# Designing a minibinder for the flagellar protein FlgN

The target is the flagellar protein FlgN from Alphaproteobacteria.

Target sequence: MSLTIDAATARIVRELHASEATICDALVAASALMHSTALADSQFAEVPALKSQSALLHLNKMLSGLIEARGEALRAHSQLLDIGREMGATESPYCPPRNSLEAEQLQAA

Starting binder sequence: SKSLKEILEEAEDLFEEASESDSGFVKIVGRAMSDFLDLLKRRREENGGDNEVINRVVRIVATGFIAVLRELLDDDDD

Predicted starting complex, target first:
């Protein structure tokens, strides 16, 4: 049983790292495009202002979506770390309750 | 809504149109977008194509690039 869980955990950790790396690359590239679009708009009159404004709005929407995806990935990562700690806790889960044992030890101290 | 395959195909069509634009700015931006989306597609393939977060990222980026290029190419005659 633990072999299958360990393999699933390792795969999930790898997938989370790949997801976070991909989101980071996307954020870097989207930010660079936002910068370049705004710079070109300010320095060259090649693109009409209303078109560059619309492009910036679309890039902003894309950035918002990427930031939201990053938040979801970070929350999923945190939840899976919590699951990993719960499964890695090797005491018999809830037998007896840990609070009872810890309370006894604190009182003895 | 459109499948990820349909979105990527639309993006590729727009990248090709941007490469033939009279605007040097549109050519350069379109090429940068194409190269970056290719990088994301390779990351997706390296991870088996079934990572839903990566698929969502590729969709967000491709959709955003489509929207930008449609604005920039609107005045080019077909």
């Amino acid at each position: 049983m633990s072999l299958t869980i360990d393999a699933a955990t390792a795969r999930i950790v790898r997938e989370l790292h790949a997801s976070e790396a991909t989101i980071c690359d996307a954020l870097v590239a989207a930010s660079a495009l936002m910068h370049s679009t705004a710079l070109a708009d300010s320095q060259f009159a090649e693109v009409p202002a209303l078109k560059s404004q619309s492009a910036l709005l679309h890039l902003n929407k894309m950035l918002s979506g990427l930031i939201e995806a990053r938040g979801e990935a970070l929350r999923a990562h945190s939840q899976l770390l919590d699951i990993g700690r719960e499964m890695g806790a090797t005491e018999s889960p809830y037998c007896p309750p840990r609070n009872s044992l810890e309370a006894e030890q604190l009182q003895a101290a | 809504s459109k499948s990820l395959k349909e979105i990527l195909e639309e993006a590729e069509d727009l990248f090709e149109e941007a490469s033939e634009s009279d605007s040097g700015f549109v050519k350069i931006v379109g090429r940068a977008m194409s190269d970056f989306l290719d990088l994301l597609k390779r990351r997706r393939e390296e991870n088996g194509g079934d990572n839903e977060v990566i698929n969502r990222v590729v969709r967000i980026v491709a959709t955003g690039f489509i929207a930008v290029l449609r604005e920039l190419l609107d005045d080019d005659d077909d």

All structures and binding changes described here are computational predictions, not experimental observations.

## 1. Arginine 43 to leucine

The first variant changes the binder's arginine 43 to leucine, and it ranks worse than the starting design. In helix 2, Arg43 forms a salt bridge with the target's Asp25. Leucine is shorter and uncharged, and only grazes Asp25 and nearby Thr22. The lost charge pairing is the likely cost. The starting design remains the parent, the design on which the next mutation is made.

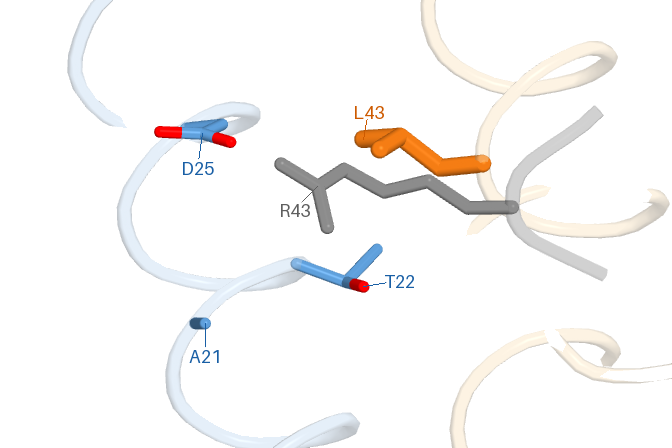
Arginine 43 to leucine beside Ala21, Thr22 and Asp25, with the old side chain in gray, the new one in orange and target residues in blue. These views use one predicted model apiece and draw its polar contacts as dashes; the text goes by what most predictions agree on, which may be fewer bonds.

## 2. Phenylalanine 25 to proline

Mutating phenylalanine 25 to proline leaves the ranking about the same. In the binder's helix 2, Phe25 rests against the target's Thr37, Ala40 and Val47, and its backbone hydrogen bonds to Glu46. Proline keeps only a faint touch on Val47. Elsewhere, binder Arg56 gains contact with target Ala69, but the contacts don't fully explain why the losses are tolerated. The parent stays.

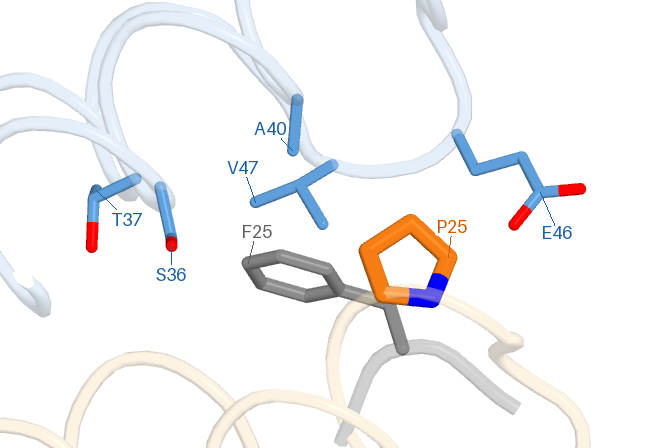
Phenylalanine 25 to proline, with the target's Thr37, Ala40, Glu46 and Val47.

## 3. Asparagine 51 to histidine, aspartate 75 to glycine

This variant combines asparagine 51 to histidine with aspartate 75 to glycine, and it is level with the parent by the score. Asn51, in a binder loop, hydrogen bonds to the target's Ser19 and the backbone of Glu15. Histidine keeps these bonds and also leans on Glu15. Binder position 75, in helix 3, only brushes target Lys51 before and after. The mutations could each be harmless or could offset each other, and neither is kept.

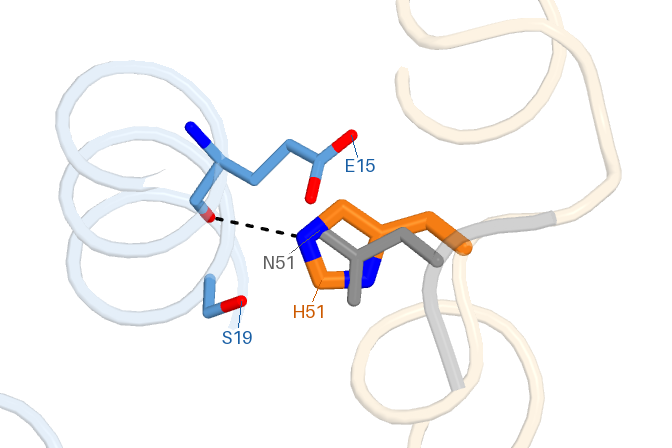
Asparagine 51 to histidine, with the target's Glu15 and Ser19.

## 4. Aspartate 50 to asparagine

With aspartate 50 changed to asparagine, predicted affinity is essentially unchanged. The binder's loop residue Asp50 forms a salt bridge with the target's Arg11, but also sits near the like charge of Glu15. Neutral asparagine makes no lasting contact with the target. Removing an attraction and a repulsion together may simply cancel out, and the parent keeps Asp50.

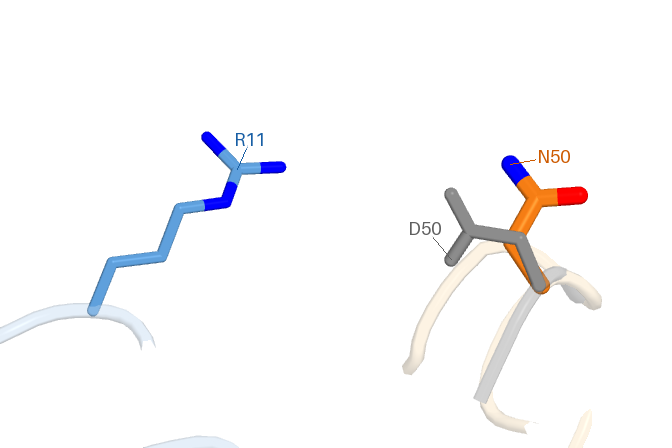
Aspartate 50 to asparagine, with the target's Arg11.

## 5. Phenylalanine 25 to isoleucine

Changing phenylalanine 25 to isoleucine gives a variant that ranks about level with the parent. The branched side chain trades the ring's contacts for the target's Phe44 and Glu46, and binder Gly24 loses its backbone hydrogen bond to Glu46. Meanwhile, binder Arg56 gains a salt bridge with target Glu68 and a contact with Ala69, which may compensate. The mutation is not carried forward.

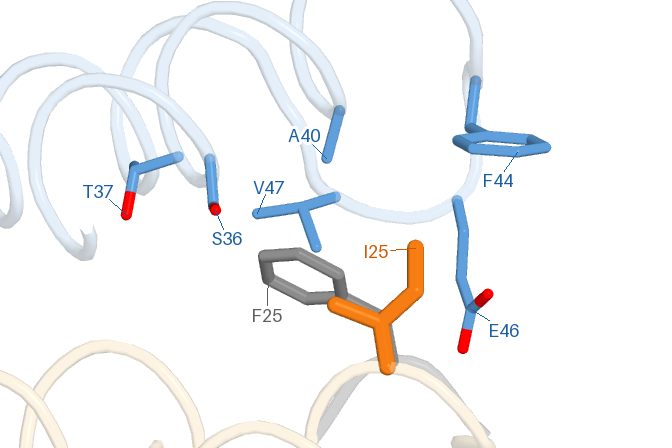
Phenylalanine 25 to isoleucine, with the target's Thr37, Ala40, Phe44, Glu46 and Val47.

## 6. Glycine 64 to tyrosine, valine 68 to tyrosine

Glycine 64 to tyrosine and valine 68 to tyrosine together are expected to reduce affinity sharply. In the parent's helix 3, Gly64 lies just within reach of the target's Met62, while Val68 nestles against Ala55, His58 and Leu59. The variant cannot be placed reliably on the target. Large rings probably crowd a closely fitting surface, though either or both could be responsible. Both are discarded.

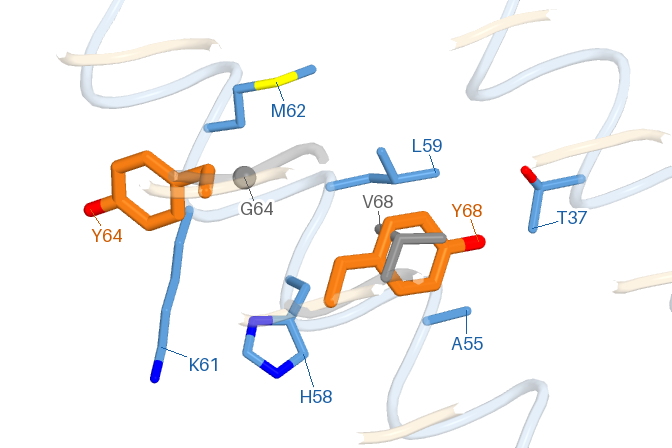
Glycine 64 to tyrosine and valine 68 to tyrosine, with the target's Ala55, His58, Leu59 and Met62.

## 7. Alanine 67 to asparagine

Replacing alanine 67 with asparagine is expected to enhance affinity. This helix 3 position lies against the target's His58 both before and after. A somewhat larger, polar side chain may suit the histidine ring better than a methyl group, but no new hydrogen bond appears, so the contacts leave the gain unexplained. This variant becomes the parent.

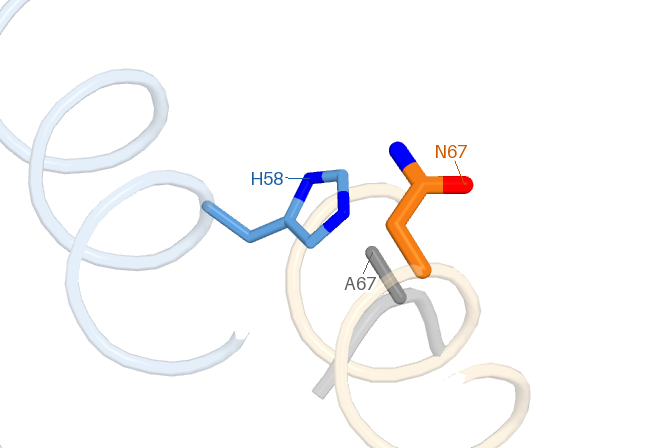
Alanine 67 to asparagine, with the target's His58.

## 8. Valine 61 to isoleucine

The variant with valine 61 changed to isoleucine is inferior by the score. Both side chains reach from helix 3 to the target's Met62 and Leu66, but neighboring binder Ile60 now loses its hold on Met62, Gly65 and Leu66. The extra carbon may prop the helices apart. New contacts from binder Ile28 to target Ala40 and binder Glu71 to target His58 apparently don't make up for this, and Val61 stays.

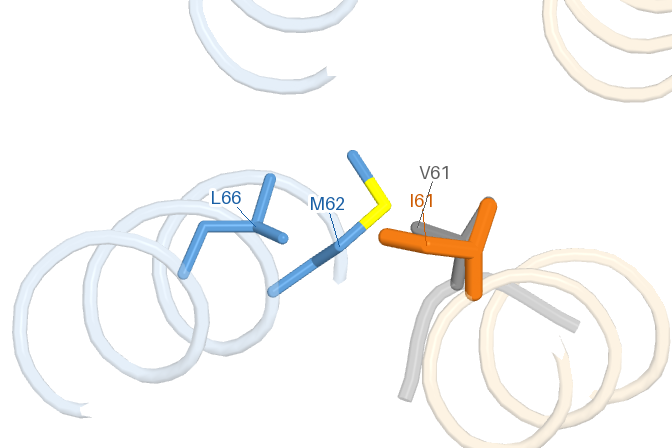
Valine 61 to isoleucine, with the target's Met62 and Leu66.

## 9. Arginine 43 to asparagine, asparagine 51 to leucine

Pairing arginine 43 to asparagine with asparagine 51 to leucine gives what is expected to be a weaker binder. Asn43 only skims the target's Thr22 and Asp25, leaving no salt bridge. Leu51 touches target Glu15, but its nonpolar side chain cannot keep the hydrogen bond to Ser19. Either loss could matter, and the first echoes variant 1. The parent is unchanged.

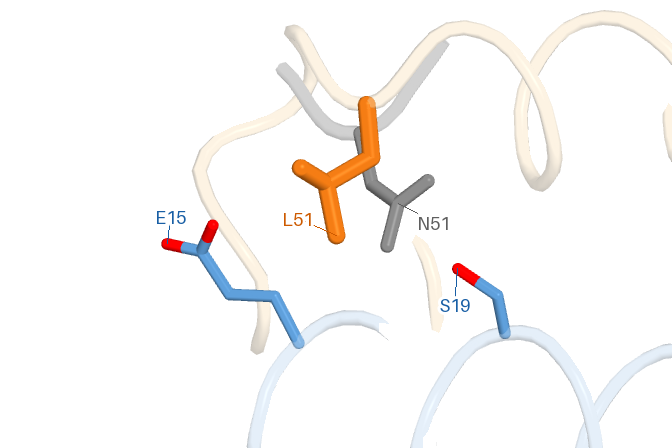
Asparagine 51 to leucine, with the target's Glu15 and Ser19.

## 10. Phenylalanine 25 to leucine

Phenylalanine 25 to leucine ranks worse. In this parent, the binder's ring spans the target's Thr37, Ala40, Asp41 and Val47, whereas leucine reaches only Val47. Reduced coverage is a plausible cause. However, proline and isoleucine were tolerated in the starting design, so the ring's value seems to depend on the rest of the binder. Phe25 is retained.

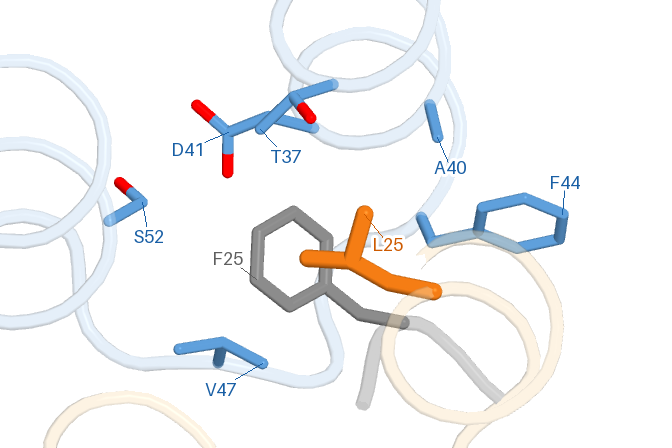
Phenylalanine 25 to leucine, with the target's Thr37, Ala40, Asp41 and Val47.

## 11. Valine 61 to threonine, glutamate 71 to aspartate

Valine 61 to threonine, together with glutamate 71 to aspartate, is superior by the score. Thr61, similar in size to valine, stays against the target's Met62 but lets go of Leu66. Further along helix 3, Glu71 hydrogen bonds to target Ser54, and the shorter Asp71 bonds to both Ser54 and His58.

Binder Phe36 also gains contact with target Leu33, and binder Phe65 with target Leu59, suggesting a snugger fit. Neither mutation can be credited alone, and both pass into the new parent.

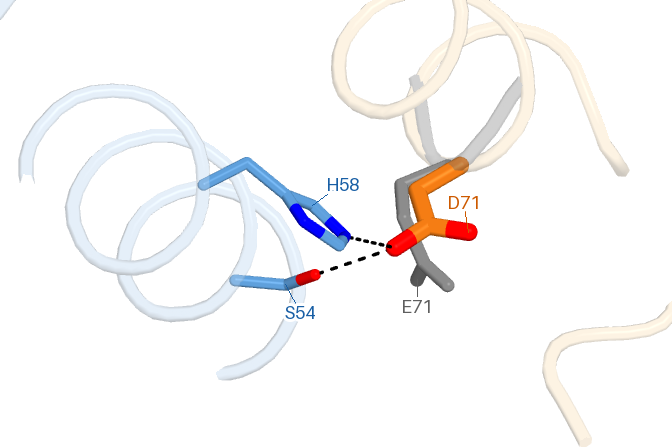
Glutamate 71 to aspartate, with the target's Ser54 and His58.

## 12. Phenylalanine 25 to isoleucine

On this parent, phenylalanine 25 to isoleucine ranks far worse. The binder's Phe25 now covers the target's Thr37, Ala40, Asp41, Phe44 and Val47, with a backbone hydrogen bond to Glu46. Isoleucine loses that bond and touches only Ala40, Phe44 and Glu46. Despite some gains elsewhere, binder Ile28, Val29 and Phe36 lose contact with target Phe44, Thr37 and Ala30, respectively.

The same mutation was neutral in variant 5, so helix 2 may have come to rely on the ring for its seating. The parent keeps it.

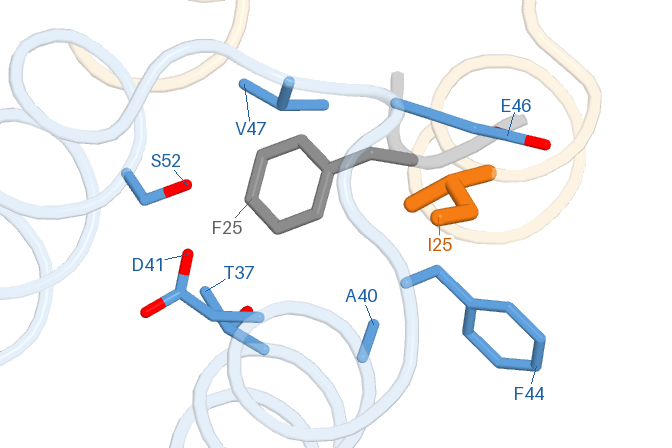
Phenylalanine 25 to isoleucine, with the target's Thr37, Ala40, Asp41, Phe44, Glu46 and Val47.

## 13. Asparagine 51 to histidine

Asparagine 51 to histidine, this time alone, is expected to make a much weaker binder. Histidine again preserves the hydrogen bonds to the target's Ser19 and Glu15 backbone, and rests against Glu15. The losses are distant: binder Phe36 leaves target Leu33, and binder Leu72 leaves target Lys51. Local contacts don't explain the drop. Variant 3 had a different parent and a second mutation, either of which could account for the contrast. Asn51 stays.

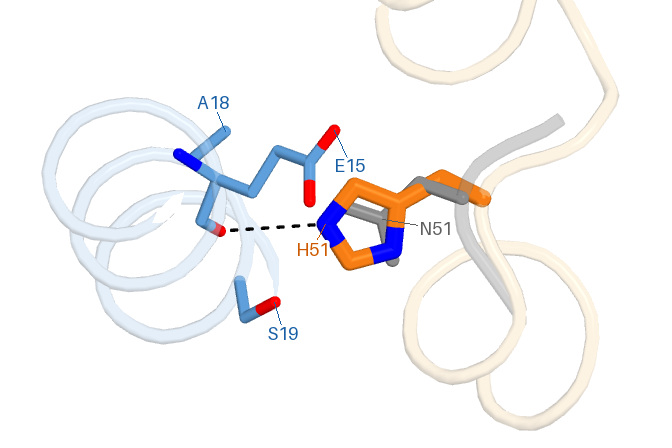
Asparagine 51 to histidine, with the target's Glu15, Ala18 and Ser19.

## 14. Methionine 33 to arginine

Swapping methionine 33 for arginine is expected to reduce affinity greatly. Met33, in the binder's helix 2, lies against the target's Leu33, while arginine finds no stable partner. Binder Phe36 loses target Ala26 and Ala30, and the backbone bond from binder Gly24 to target Glu46 breaks, although new contacts form elsewhere. A charge probably fits poorly on this hydrophobic patch and shifts the helix. The mutation is dropped.

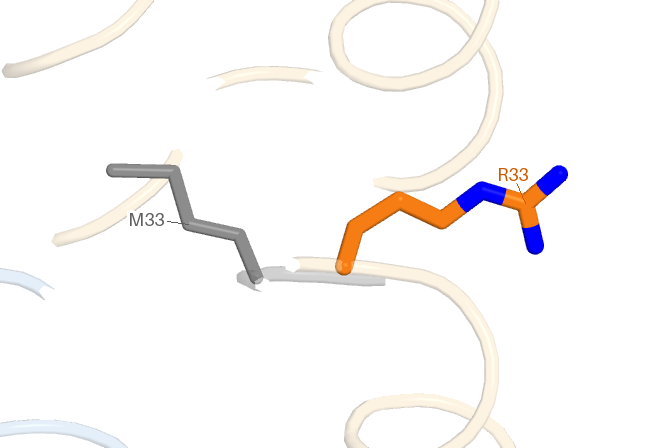
Methionine 33 to arginine, with the old binder laid onto the new pose and no target residue close enough to be drawn.

## 15. Aspartate 74 to glutamate

Aspartate 74 to glutamate makes no clear difference to the ranking. Near the end of helix 3, Asp74 has a backbone hydrogen bond with the target's Lys51, which Glu74 only grazes. Binder Asp50 also comes close to the like charge of target Glu15. The bond at this edge of the interface seems dispensable, and the parent stands.

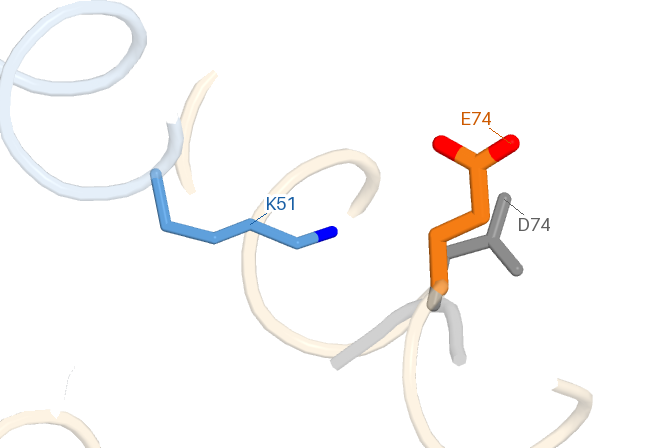
Aspartate 74 to glutamate, with the target's Lys51.

## 16. Glycine 24 to proline

When glycine 24 becomes proline, the variant ranks better. At the start of helix 2, Gly24 makes a backbone hydrogen bond to the target's Glu46. Proline gives that up and sets its ring against Phe44 and Glu46. Binder Phe25 loses target Phe44, while binder Leu72 gains a backbone bond with target Lys51. Proline often suits the first turn of a helix, so it may add rigidity as well as packing. This is the new parent.

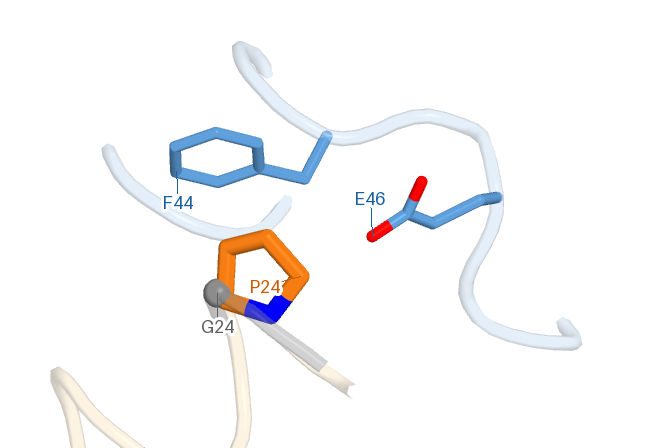
Glycine 24 to proline, with the target's Phe44 and Glu46.

## 17. Arginine 43 to lysine

Changing arginine 43 to lysine is expected to reduce affinity. Lysine keeps the salt bridge to the target's Asp25 but loses arginine's contact with Thr22, while binder Thr61 gains a contact with target Met62. Charge alone thus seems insufficient, and arginine's broad, flat tip may fit this spot better. Arg43 is kept.

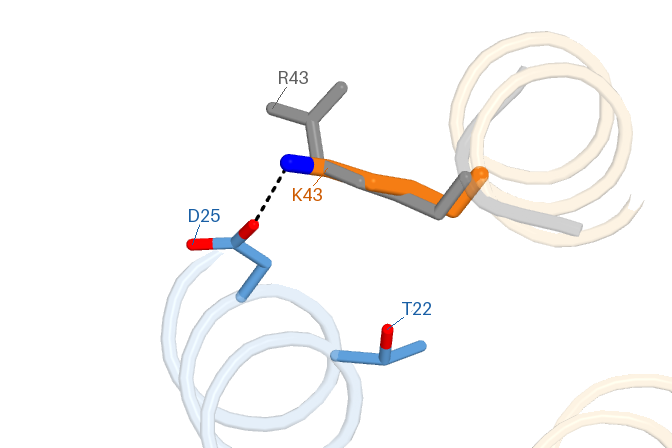
Arginine 43 to lysine, with the target's Thr22 and Asp25.

## The resulting design

The best design is variant 16, which ranks far better than the start and has a confidently predicted interface. It carries glycine 24 to proline, valine 61 to threonine, alanine 67 to asparagine and glutamate 71 to aspartate.

Final binder sequence: SKSLKEILEEAEDLFEEASESDSPFVKIVGRAMSDFLDLLKRRREENGGDNEVINRVVRITATGFINVLRDLLDDDDD

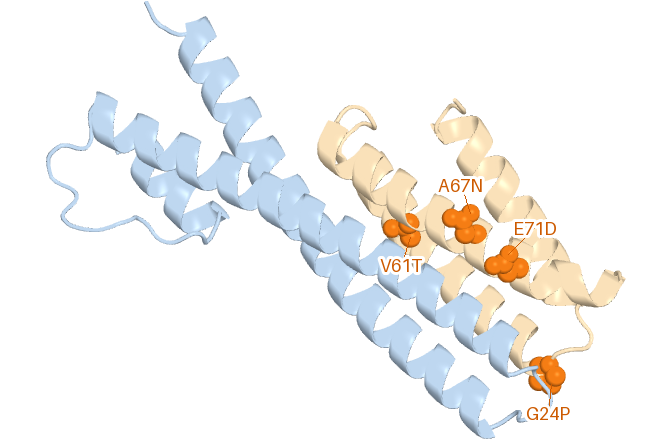
The final complex, with the target in pale blue, the binder in pale orange and the side chains that differ from the start as orange spheres.

## What FlgN wants from a binder

Along the binder's helix 2, the predictions favor a hydrophobic face. Pro24 meets the target's Phe44 and Glu46, Phe25 covers the patch around Thr37, Ala40 and Val47, and Met33 and Phe36 share target Leu33. Position 43 does best as arginine, reaching both target Asp25 and Thr22. In the following loop, asparagine is the safest choice at 51, opposite target Glu15 and Ser19.

On helix 3, the modelled interface uses binder Val53, Ile54, Val57, Ile60, Phe65 and Val68 to cover a largely nonpolar strip, from the target's Ala18 and Ile23 to Leu59, Met62 and Leu66. Most of these binder positions were not varied. Around target Ser54 and His58, the predictions favor short polar side chains: Asn67, and Asp71 in combination with Thr61.

The predictions argue against arginine at binder position 33, extra bulk at 61, tyrosines at 64 and 68 together, and replacing Arg43, even with lysine. They also favor keeping Phe25 and Asn51, where substitutions that looked harmless in the starting design rank far worse in an improved one.